Substitutions in a nanobody against glucokinase regulatory protein

The target is glucokinase regulatory protein from Enterobacterales, possibly a single domain of it; residues are numbered sequentially along each chain as shown.

Target sequence: MYSNLRVDVQADNSHWAERQIAIVMAATDCTRSEAKAALASCHQHCRTAILMLLSGLDAWHARELLTKHHDHLRLALREAQRSAVTPAQ

Starting nanobody sequence: EVQLQASGGGFVQPGGSLRLSCAASGSTLSRYAIGWFRQAPGKEREFVSAISSSGGGGSYYADSVKGRFTISRDNSKNTVYLQMNSLRAEDTATYYCAPFAGRRVREEYGYWGQGTQVTVSS

This is the structural model for those sequences.
């Protein structure tokens, strides 16, 4: 029996929450705990959580940058990467 | 270039407390969420706690440490702290701080410096 793996935003809040976690994990290769933390910090706004985890920006600055780029994640990420914290050699 | 230095580890008995520090040099941390991660021998690194910049987003904890650990930051000192109370043997690990980013980003950029050792044993 085939389960519906696609969840409408309007259909079920618990399925929507689990789908958001899965999307964030897939996009960023983070743990479930990390995805939950990022989503909680940005009020379950998936695109903001993804930008946080790809850039290290906190939720407020990630959301601000997405707004600047009209919610285009790729453009926001490109700007964030030019200013990203880099590791010590 | 920002470099993050974790310190404050040590040897402590069960039930004891330690405070770890994560200091940045080179640039300010004010735009970044900073996370604490830990790795015990033979285990993968795991998320412990994270904190947003001032005023936004709050603090976050792994379930295993919630209620016992408190993360804080002092932007004037460009430093993030992890107060660890009620320590248990399972908290024994090397603790690292890094920008709060996914495993792909953390491993690609090599954020894992030397870390600071916490050993909880009687």
């Amino acid at each position: 029996m085939y389960s519906n793996l696609r969840v409408d935003v309007q259909a079920d809040n618990s399925h929507w929450a689990e789908r958001q976690i899965a999307i964030v994990m897939a996009a960023t290769d983070c743990t479930r705990s990390e995805a939950k933390a990022a989503l909680a910090s940005c009020h379950q706004h998936c695109r903001t959580a993804i930008l946080m985890l790809l850039s290290g920006l906190d939720a407020w600055h990630a959301r601000e940058l997405l707004t600047k780029h009209h919610d285009h994640l790729r453009l926001a990420l490109r700007e964030a990467q030019r200013s990203a914290v880099t590791p010590a050699q | 270039e920002v470099q993050l230095q974790a310190s404050g580890g040590g040897f402590v008995q069960p039930g004891g407390s330690l405070r770890l520090s994560c200091a940045a040099s080179g640039s300010t941390l004010s735009r970044y969420a900073i996370g604490w991660f830990r790795q015990a021998p033979g285990k993968e690194r795991e998320f412990v706690s994270a904190i947003s910049s001032s005023g936004g987003g709050g603090s976050y904890y792994a379930d295993s440490v919630k209620g016992r650990f408190t993360i804080s930051r002092d932007n004037s000192k460009n430093t993030v702290y992890l107060q660890m109370n009620s320590l248990r043997a399972e908290d024994t690990a090397t603790y690292y701080c890094a920008p709060f980013a996914g495993r792909r980003v953390r491993e690609e950029y090599g954020y894992w410096g030397q870390g600071t050792q916490v050993t909880v044993s009687s």

All structures described here are modelled, and whether a substitution strengthens, weakens or preserves binding was likewise judged by computation, not by measurement.

The first candidate carries R to I at position 31, in CDR1 of the nanobody. According to the prediction, this makes the binder about as good at holding the target as the starting design, which therefore remains the incumbent, the best design so far. R31 lies against L57 and H61 of the target, and its backbone hydrogen-bonds with the backbone of D58. I31 keeps all of this. The arginine's charge has no salt bridge here, which may be why a nonpolar side chain can replace it at no predicted cost. Elsewhere, the backbone hydrogen bond from S53 to D58 and the contact between Y109 and P87 disappear.

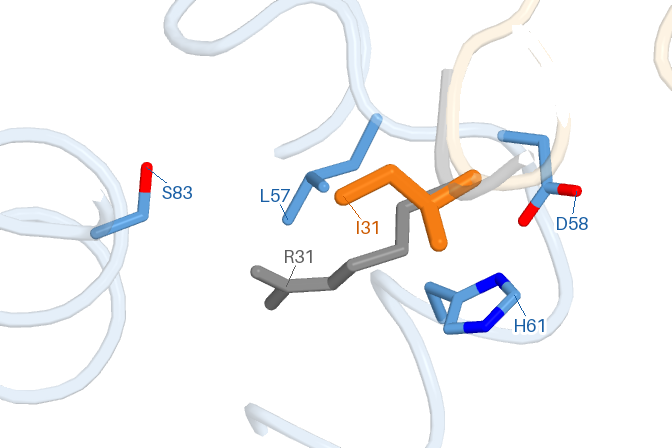
Close-up of R to I at position 31, with the old side chain in gray, the new one in orange and target residues L57, D58, H61 and S83 in blue. Throughout, dashed lines are the polar contacts of just the one model drawn; the text goes by what most predictions agree on, which may be fewer bonds.

The next candidate has R to N at position 106, in CDR3. The substitution seems to help binding, as far as the computation can tell, and N106 is carried forward into a new incumbent. This is not what the contacts alone would suggest. R106 forms a salt bridge with E34 of the target, whereas the shorter, uncharged N106 has no steady target contact. The backbone hydrogen bond between R103 and D29 is lost too, as is the contact of Y109 with P87. Nothing in the modelled interface accounts for the gain.

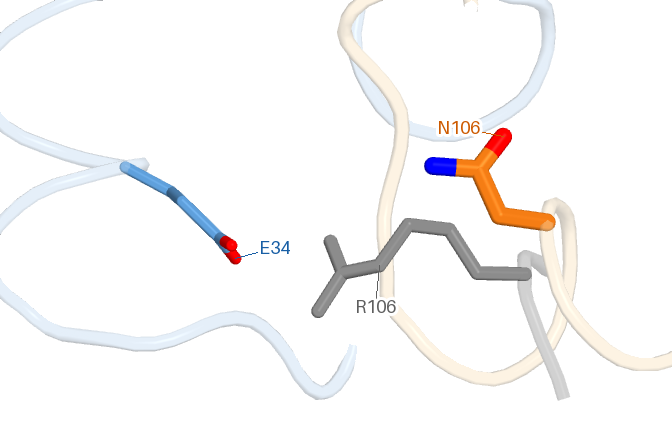
Close-up of R to N at position 106, with target residue E34 drawn.

A further candidate places R at position 52, in CDR2, where the incumbent has S. Introduce this substitution and what you get, by prediction, is a steep decline in binding; S52 is retained. The serine sits at the edge of the interface, only lightly touching D58 of the target. The arginine reaches over S41, D58, A59 and W60 but settles firmly against none of them, and it forms no salt bridge with D58 despite the opposite charges. A likely reason for the decline is size: a long, charged side chain has been added where a small one sufficed, without a firm contact in return.

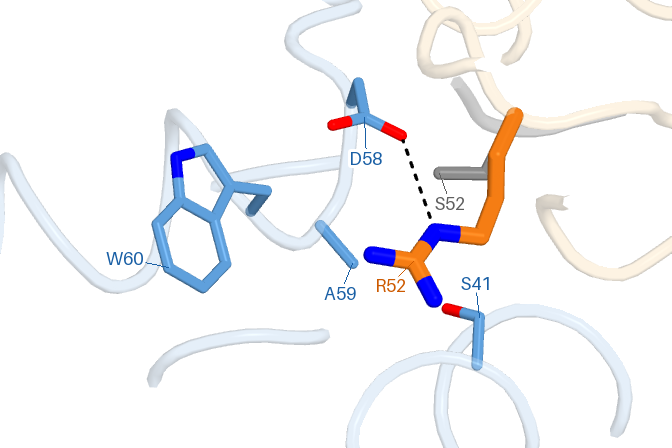
Close-up of S to R at position 52, with target residues S41, D58, A59 and W60 drawn.

At position 33, in CDR1, the next candidate changes A to M. Following this substitution, the target is predicted to be bound better than by the incumbent, so M33 is kept. A33 touches D58, and its backbone hydrogen-bonds with that of G56. M33 preserves both interactions and also reaches S41 on a neighbouring helix of the target. The improvement is plausibly a matter of size, since the longer nonpolar side chain covers more of the target surface while the backbone hydrogen bond stays in place.

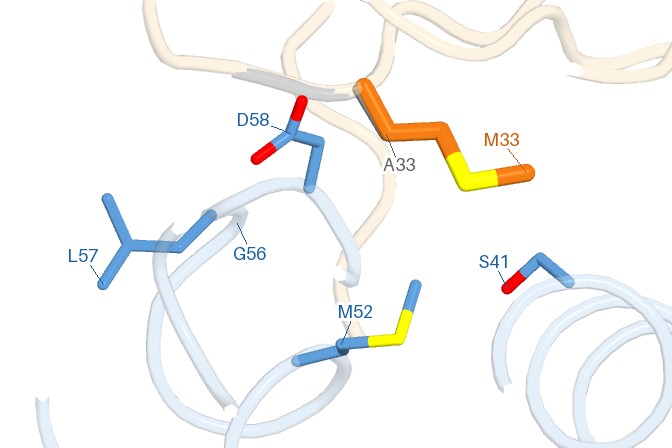
Close-up of A to M at position 33, with target residues S41, M52, G56, L57 and D58 drawn.

Two substitutions come together in the next candidate: R to I at position 31, in CDR1, and S to A at position 53, in CDR2. According to the prediction, the pair makes the binder better at holding the target, and both I31 and A53 enter the incumbent. The backbone of residue 31 keeps its hydrogen bond with D58. At position 53, the serine side chain's hydrogen bond to D58 is replaced by one from the alanine's backbone, and the residue still rests against D58. M33, however, no longer touches D58. R31I alone made no predicted difference in the starting design, which may point towards S53A, but the background has since changed and S53A was not tried alone. The credit therefore stays with the pair.

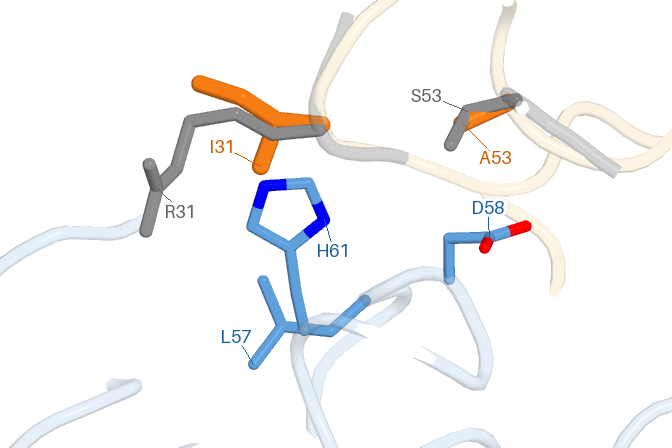
Close-up of R to I at position 31 and S to A at position 53, with target residues L57, D58 and H61 drawn.

Y to K at position 32, also in CDR1, defines the following candidate. The substitution seems to hurt binding badly, on the computed evidence, and Y32 stays. The tyrosine lies over G56, L57 and V85 of the target, and its side chain hydrogen-bonds to the backbone of S83. K32 remains against G56 and hydrogen-bonds to the backbone of S55 instead, but its contacts with L57 and V85 are gone. Some neighbouring contacts appear, among them I31 with L57 and M33 with D58, yet they do not rescue the prediction. The probable cause is the exchange of a broad aromatic ring for a flexible, charged chain beside nonpolar residues.

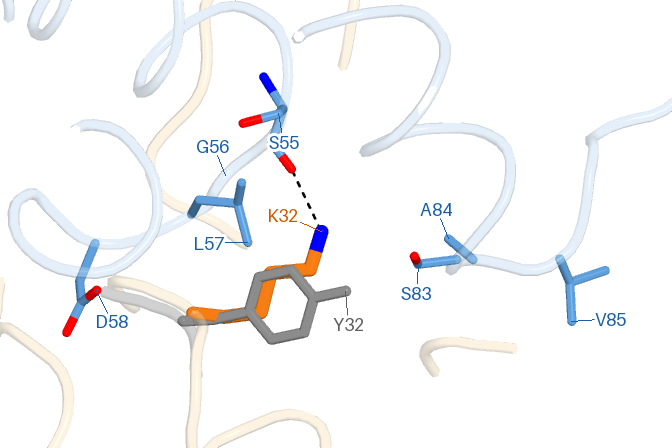
Close-up of Y to K at position 32, with target residues S55, G56, L57, D58, S83, A84 and V85 drawn.

In CDR3, the next candidate replaces G with V at position 102. Introduce this substitution and what you get is a predicted improvement in binding, and V102 joins the incumbent. G102 contributes only a hydrogen bond between its backbone and that of L53. V102 keeps that bond and adds a side chain that meets T28, C30 and L53 of the target. The gain fits the addition of a compact nonpolar group where glycine has no side chain to offer.

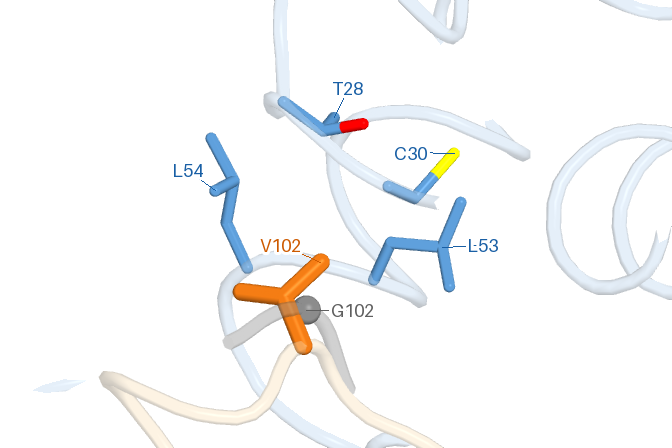
Close-up of G to V at position 102, with target residues T28, C30, L53 and L54 drawn.

Another CDR3 candidate has F to Y at position 100. Following this substitution, the target is expected to be bound far worse than by the incumbent, and F100 remains. The phenylalanine sits among E34, A37, A38 and L53 of the target. The tyrosine keeps most of these neighbours and even gains a side-chain hydrogen bond to the backbone of E34, but it loses A37. I31 and M33 pick up contacts, while A53 loses its backbone hydrogen bond to D58. The added hydroxyl makes the ring more polar and slightly larger, which probably suits this largely nonpolar site poorly; the new hydrogen bond does not appear to compensate.

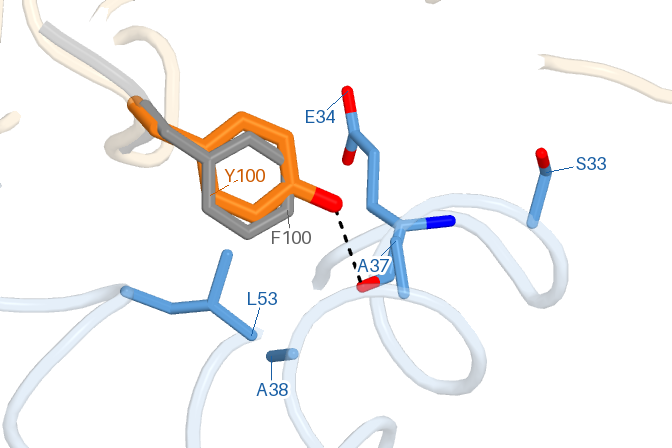
Close-up of F to Y at position 100, with target residues S33, E34, A37, A38 and L53 drawn.

The neighbouring residue changes next, from A to P at position 101. According to the prediction, this substitution makes the binder much worse at holding the target, and A101 is retained. The alanine lies close to M52, L53, S55 and G56 without a firm hold on any of them. The proline does press against L53, but the surroundings suffer: V102 loses T28 and C30, and the framework residue R45 loses its salt bridge with E34. The damage may thus come less from position 101 itself than from the disturbance of its neighbours.

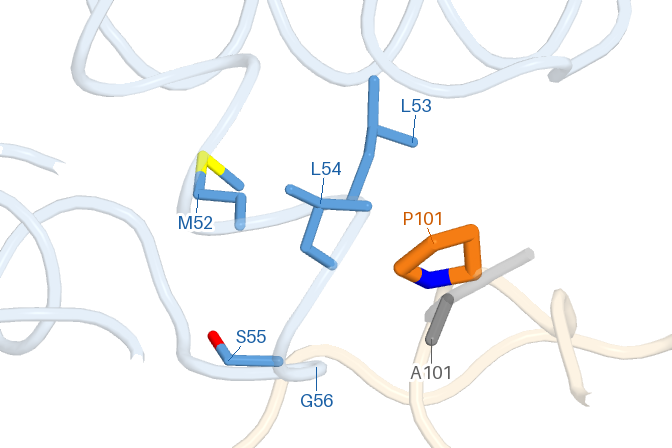
Close-up of A to P at position 101, with target residues M52, L53, L54, S55 and G56 drawn.

Position 100 returns in a candidate with F to T. The substitution seems to hurt binding severely, according to the computation, so F100 stays. T100 gives up the phenylalanine's settled contacts with E34, A37, A38 and L53, and only grazes M52, L53 and G56. I31 and M33 again gain contacts, but the R45 salt bridge with E34 and the A53 backbone hydrogen bond to D58 are lost. The simplest inference is that threonine is too small and too polar to replace the aromatic ring.

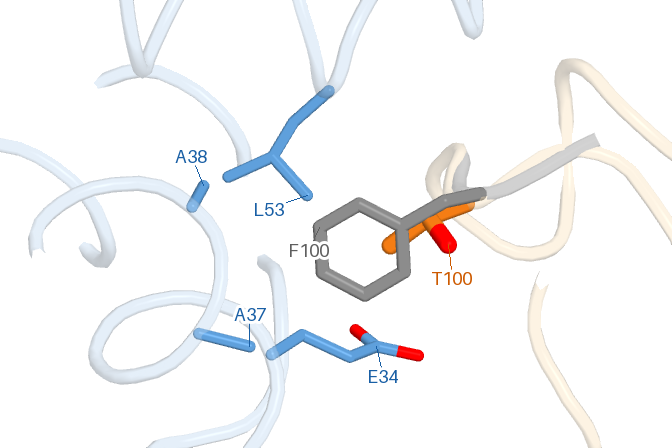
Close-up of F to T at position 100, with target residues E34, A37, A38 and L53 drawn.

The next candidate combines S to N at position 30, in CDR1, with V to L at position 102, in CDR3. Introduce these substitutions and what you get is essentially no predicted shift in binding; neither is carried forward. Residue 30 is only loosely near H61 of the target with either side chain. L102 keeps the valine's contacts with T28, C30 and L53 as well as the backbone hydrogen bond with L53. The unchanged contacts agree with the flat outcome, although a small gain from one substitution could be hiding a small loss from the other.

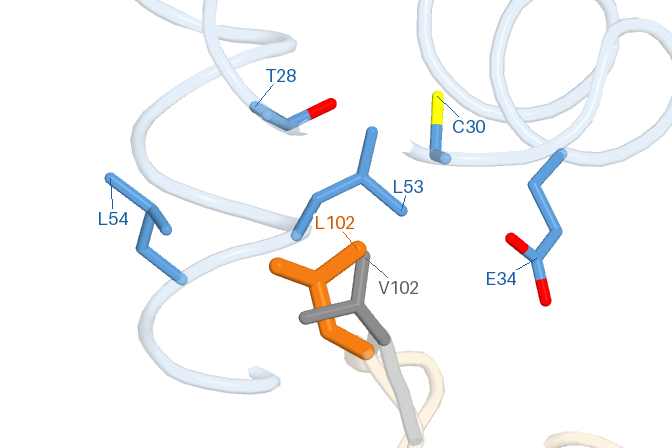
Close-up of V to L at position 102, with target residues T28, C30, L53 and L54 drawn along with E34.

P to S at position 99, near the start of CDR3, makes up the following candidate. After this substitution, the target is predicted to be bound far worse than by the incumbent, which keeps P99. The proline itself has only a loose approach to G56, and the serine has no steady target contact. More importantly, the nanobody is modelled in a different pose on the target, so a comparison of individual contacts explains little. The contacts do not show why the pose changes.

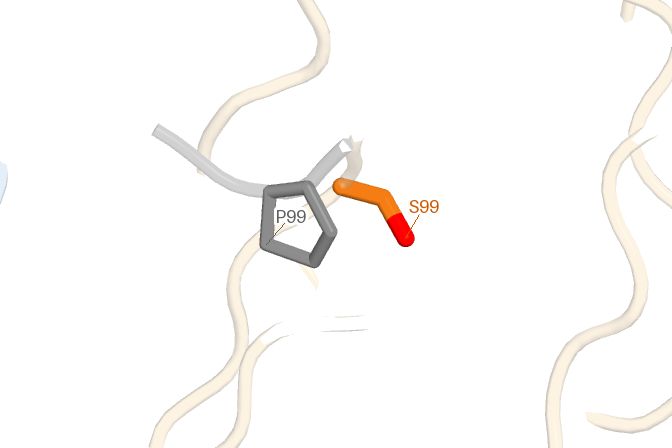
Close-up of P to S at position 99, with the old binder laid onto the new pose; no target residue is close enough to be drawn.

Further along CDR3, a candidate has Y to H at position 111. According to the prediction, the substitution makes the binder neither clearly better nor clearly worse at holding the target, and the incumbent is unchanged. Y111 leans against V85 of the target, while H111 has no steady contact. The loss of this contact at no predicted cost suggests that the tyrosine contributes little here.

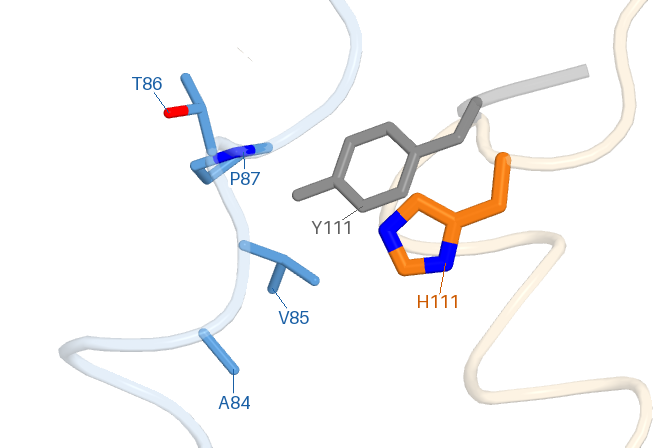
Close-up of Y to H at position 111, with target residues A84, V85, T86 and P87 drawn.

The next candidate pairs I to Y at position 31 with V to G at position 102. Together the substitutions seem to hurt binding, in the computed comparison, and neither is kept. Y31 retains the backbone hydrogen bond with D58 and gains a contact with H61. G102 retains its backbone hydrogen bond with L53 but loses the side-chain contacts with T28, C30 and L53. The second substitution simply reverses the earlier G102V, which was predicted to help on its own, so the decline is in keeping with that loss. The separate effect of Y31 remains unknown.

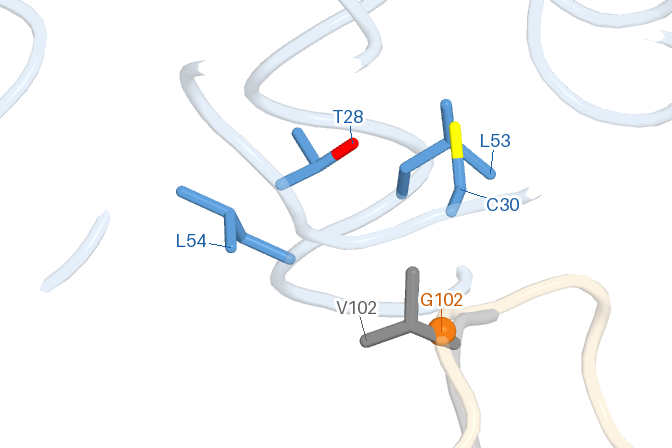
Close-up of V to G at position 102, with target residues T28, C30, L53 and L54 drawn.

A to S at position 101 and Y to K at position 111 are then tried together. Introduce the pair and what you get is about the same predicted binding, and the incumbent stands. S101 hovers near M52, L53 and G56 much as the alanine does. K111 loses the tyrosine's contact with V85, and the R45 salt bridge with E34 is also absent. Serine is nearly as small as alanine, which may explain why it is accommodated, though the pair does not separate the two effects.

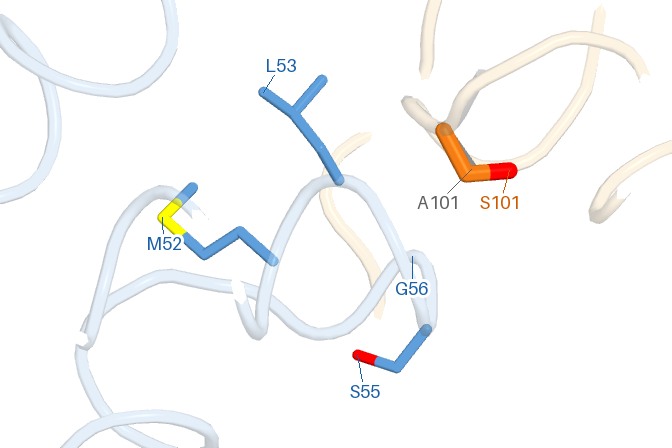
Close-up of A to S at position 101, with target residues M52, L53, S55 and G56 drawn.

Position 31 is then changed alone, from I to L. Following this substitution, the target is predicted to be bound about as well as by the incumbent, and I31 is retained. The backbone hydrogen bond with D58 survives, and L31 adds a contact with H61. Isoleucine and leucine are alike in size and polarity, so a similar outcome is unsurprising; the additional contact brings no evident benefit.

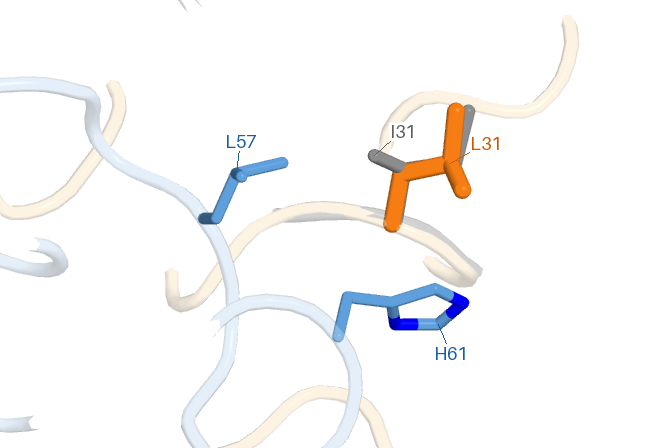
Close-up of I to L at position 31, with target residues L57 and H61 drawn.

The following candidate changes M to H at position 33. According to the prediction, this substitution makes the binder far worse at holding the target, and M33 stays. The methionine rests against S41, and its backbone hydrogen-bonds with that of G56. For H33 the modelled placement is too uncertain for its contacts to be read. Histidine is more polar than methionine, which may suit this position less well, but the uncertain structure cannot confirm it.

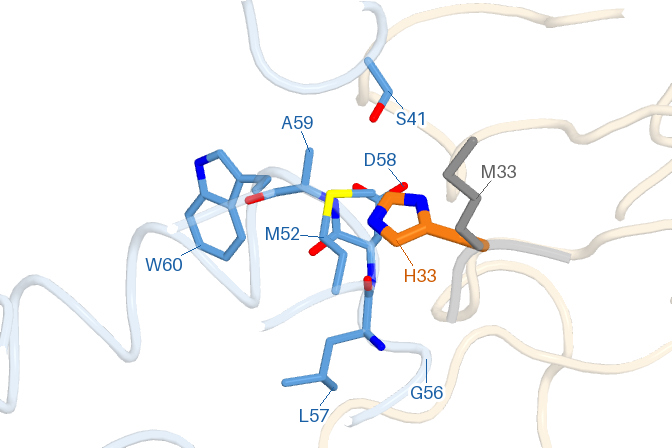
Close-up of M to H at position 33, with the variant laid onto the earlier design's pose and target residues S41, M52, G56, L57, D58, A59 and W60 drawn.

Another paired candidate has Y to P at position 32 and V to T at position 102. The two substitutions together seem to hurt binding greatly, by computation, and neither is adopted. P32 gives up G56 and L57 and touches D58 instead. T102 keeps T28, L53 and the backbone hydrogen bond, but loses C30. M33 gains contacts with M52 and D58, while I31 and A53 both lose their backbone hydrogen bonds to D58. Loss of the aromatic ring at position 32 is a reasonable suspect, given the earlier result with lysine, but the pair does not isolate it.

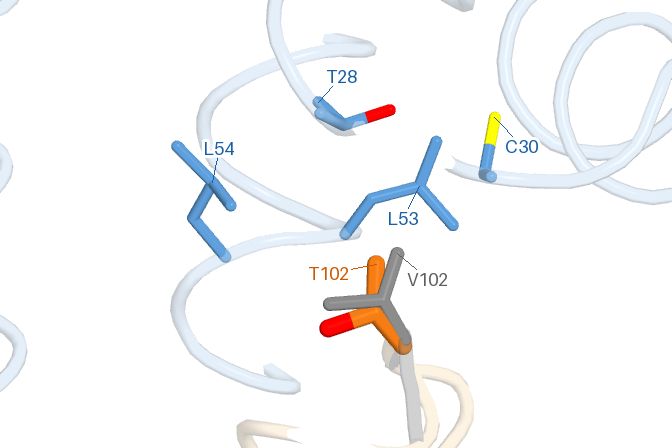
Close-up of V to T at position 102, with target residues T28, C30, L53 and L54 drawn.

The overall best design is thus the incumbent carrying I31, M33, A53, V102 and N106, and it is predicted to bind far better than the starting nanobody.

Final nanobody sequence: EVQLQASGGGFVQPGGSLRLSCAASGSTLSIYMIGWFRQAPGKEREFVSAISASGGGGSYYADSVKGRFTISRDNSKNTVYLQMNSLRAEDTATYYCAPFAVRRVNEEYGYWGQGTQVTVSS

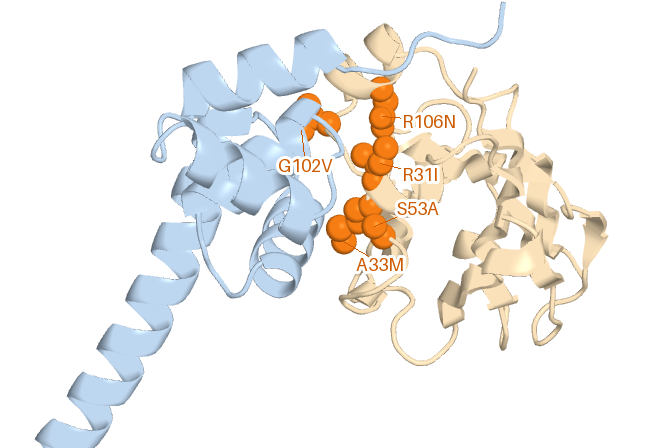
The whole final complex, with the target in pale blue, the binder in pale orange and the side chains that differ from the start shown as orange spheres.

Taken together, the predictions favor a nanobody that presents well-fitted nonpolar side chains to this target while preserving the backbone hydrogen bonds around them. Position 100 calls for phenylalanine against E34, A37, A38 and L53; both the more polar tyrosine and the smaller threonine are predicted to be far worse. Position 102 favors a branched nonpolar side chain near T28, C30 and L53: valine improves on glycine, and leucine appears equivalent, though it was tried only alongside S30N. Position 32 favors tyrosine over G56 and L57. Lysine is strongly disfavored there, and proline probably is too, although it came with V102T. At position 33, methionine is preferred to alanine, and histidine is to be avoided.

Other positions are more permissive or less well understood. Position 31 accepts arginine, isoleucine or leucine, while its backbone holds D58. Alanine at position 53 belongs to a favorable pair, but its own share is unproven. Position 52 should stay small, and a long charged side chain avoided. Position 101 favors alanine and seems to tolerate serine, but not proline, while P99 is best left alone. Position 111 tolerates histidine and apparently lysine. N106 is favored over R106 for no visible reason, a reminder that a modelled salt bridge need not improve predicted binding. The framework contacts of F47 and Y60, and the salt bridges of R45 with E34 and D63 with K36, belong to the final interface, but no substitution tests those residues directly.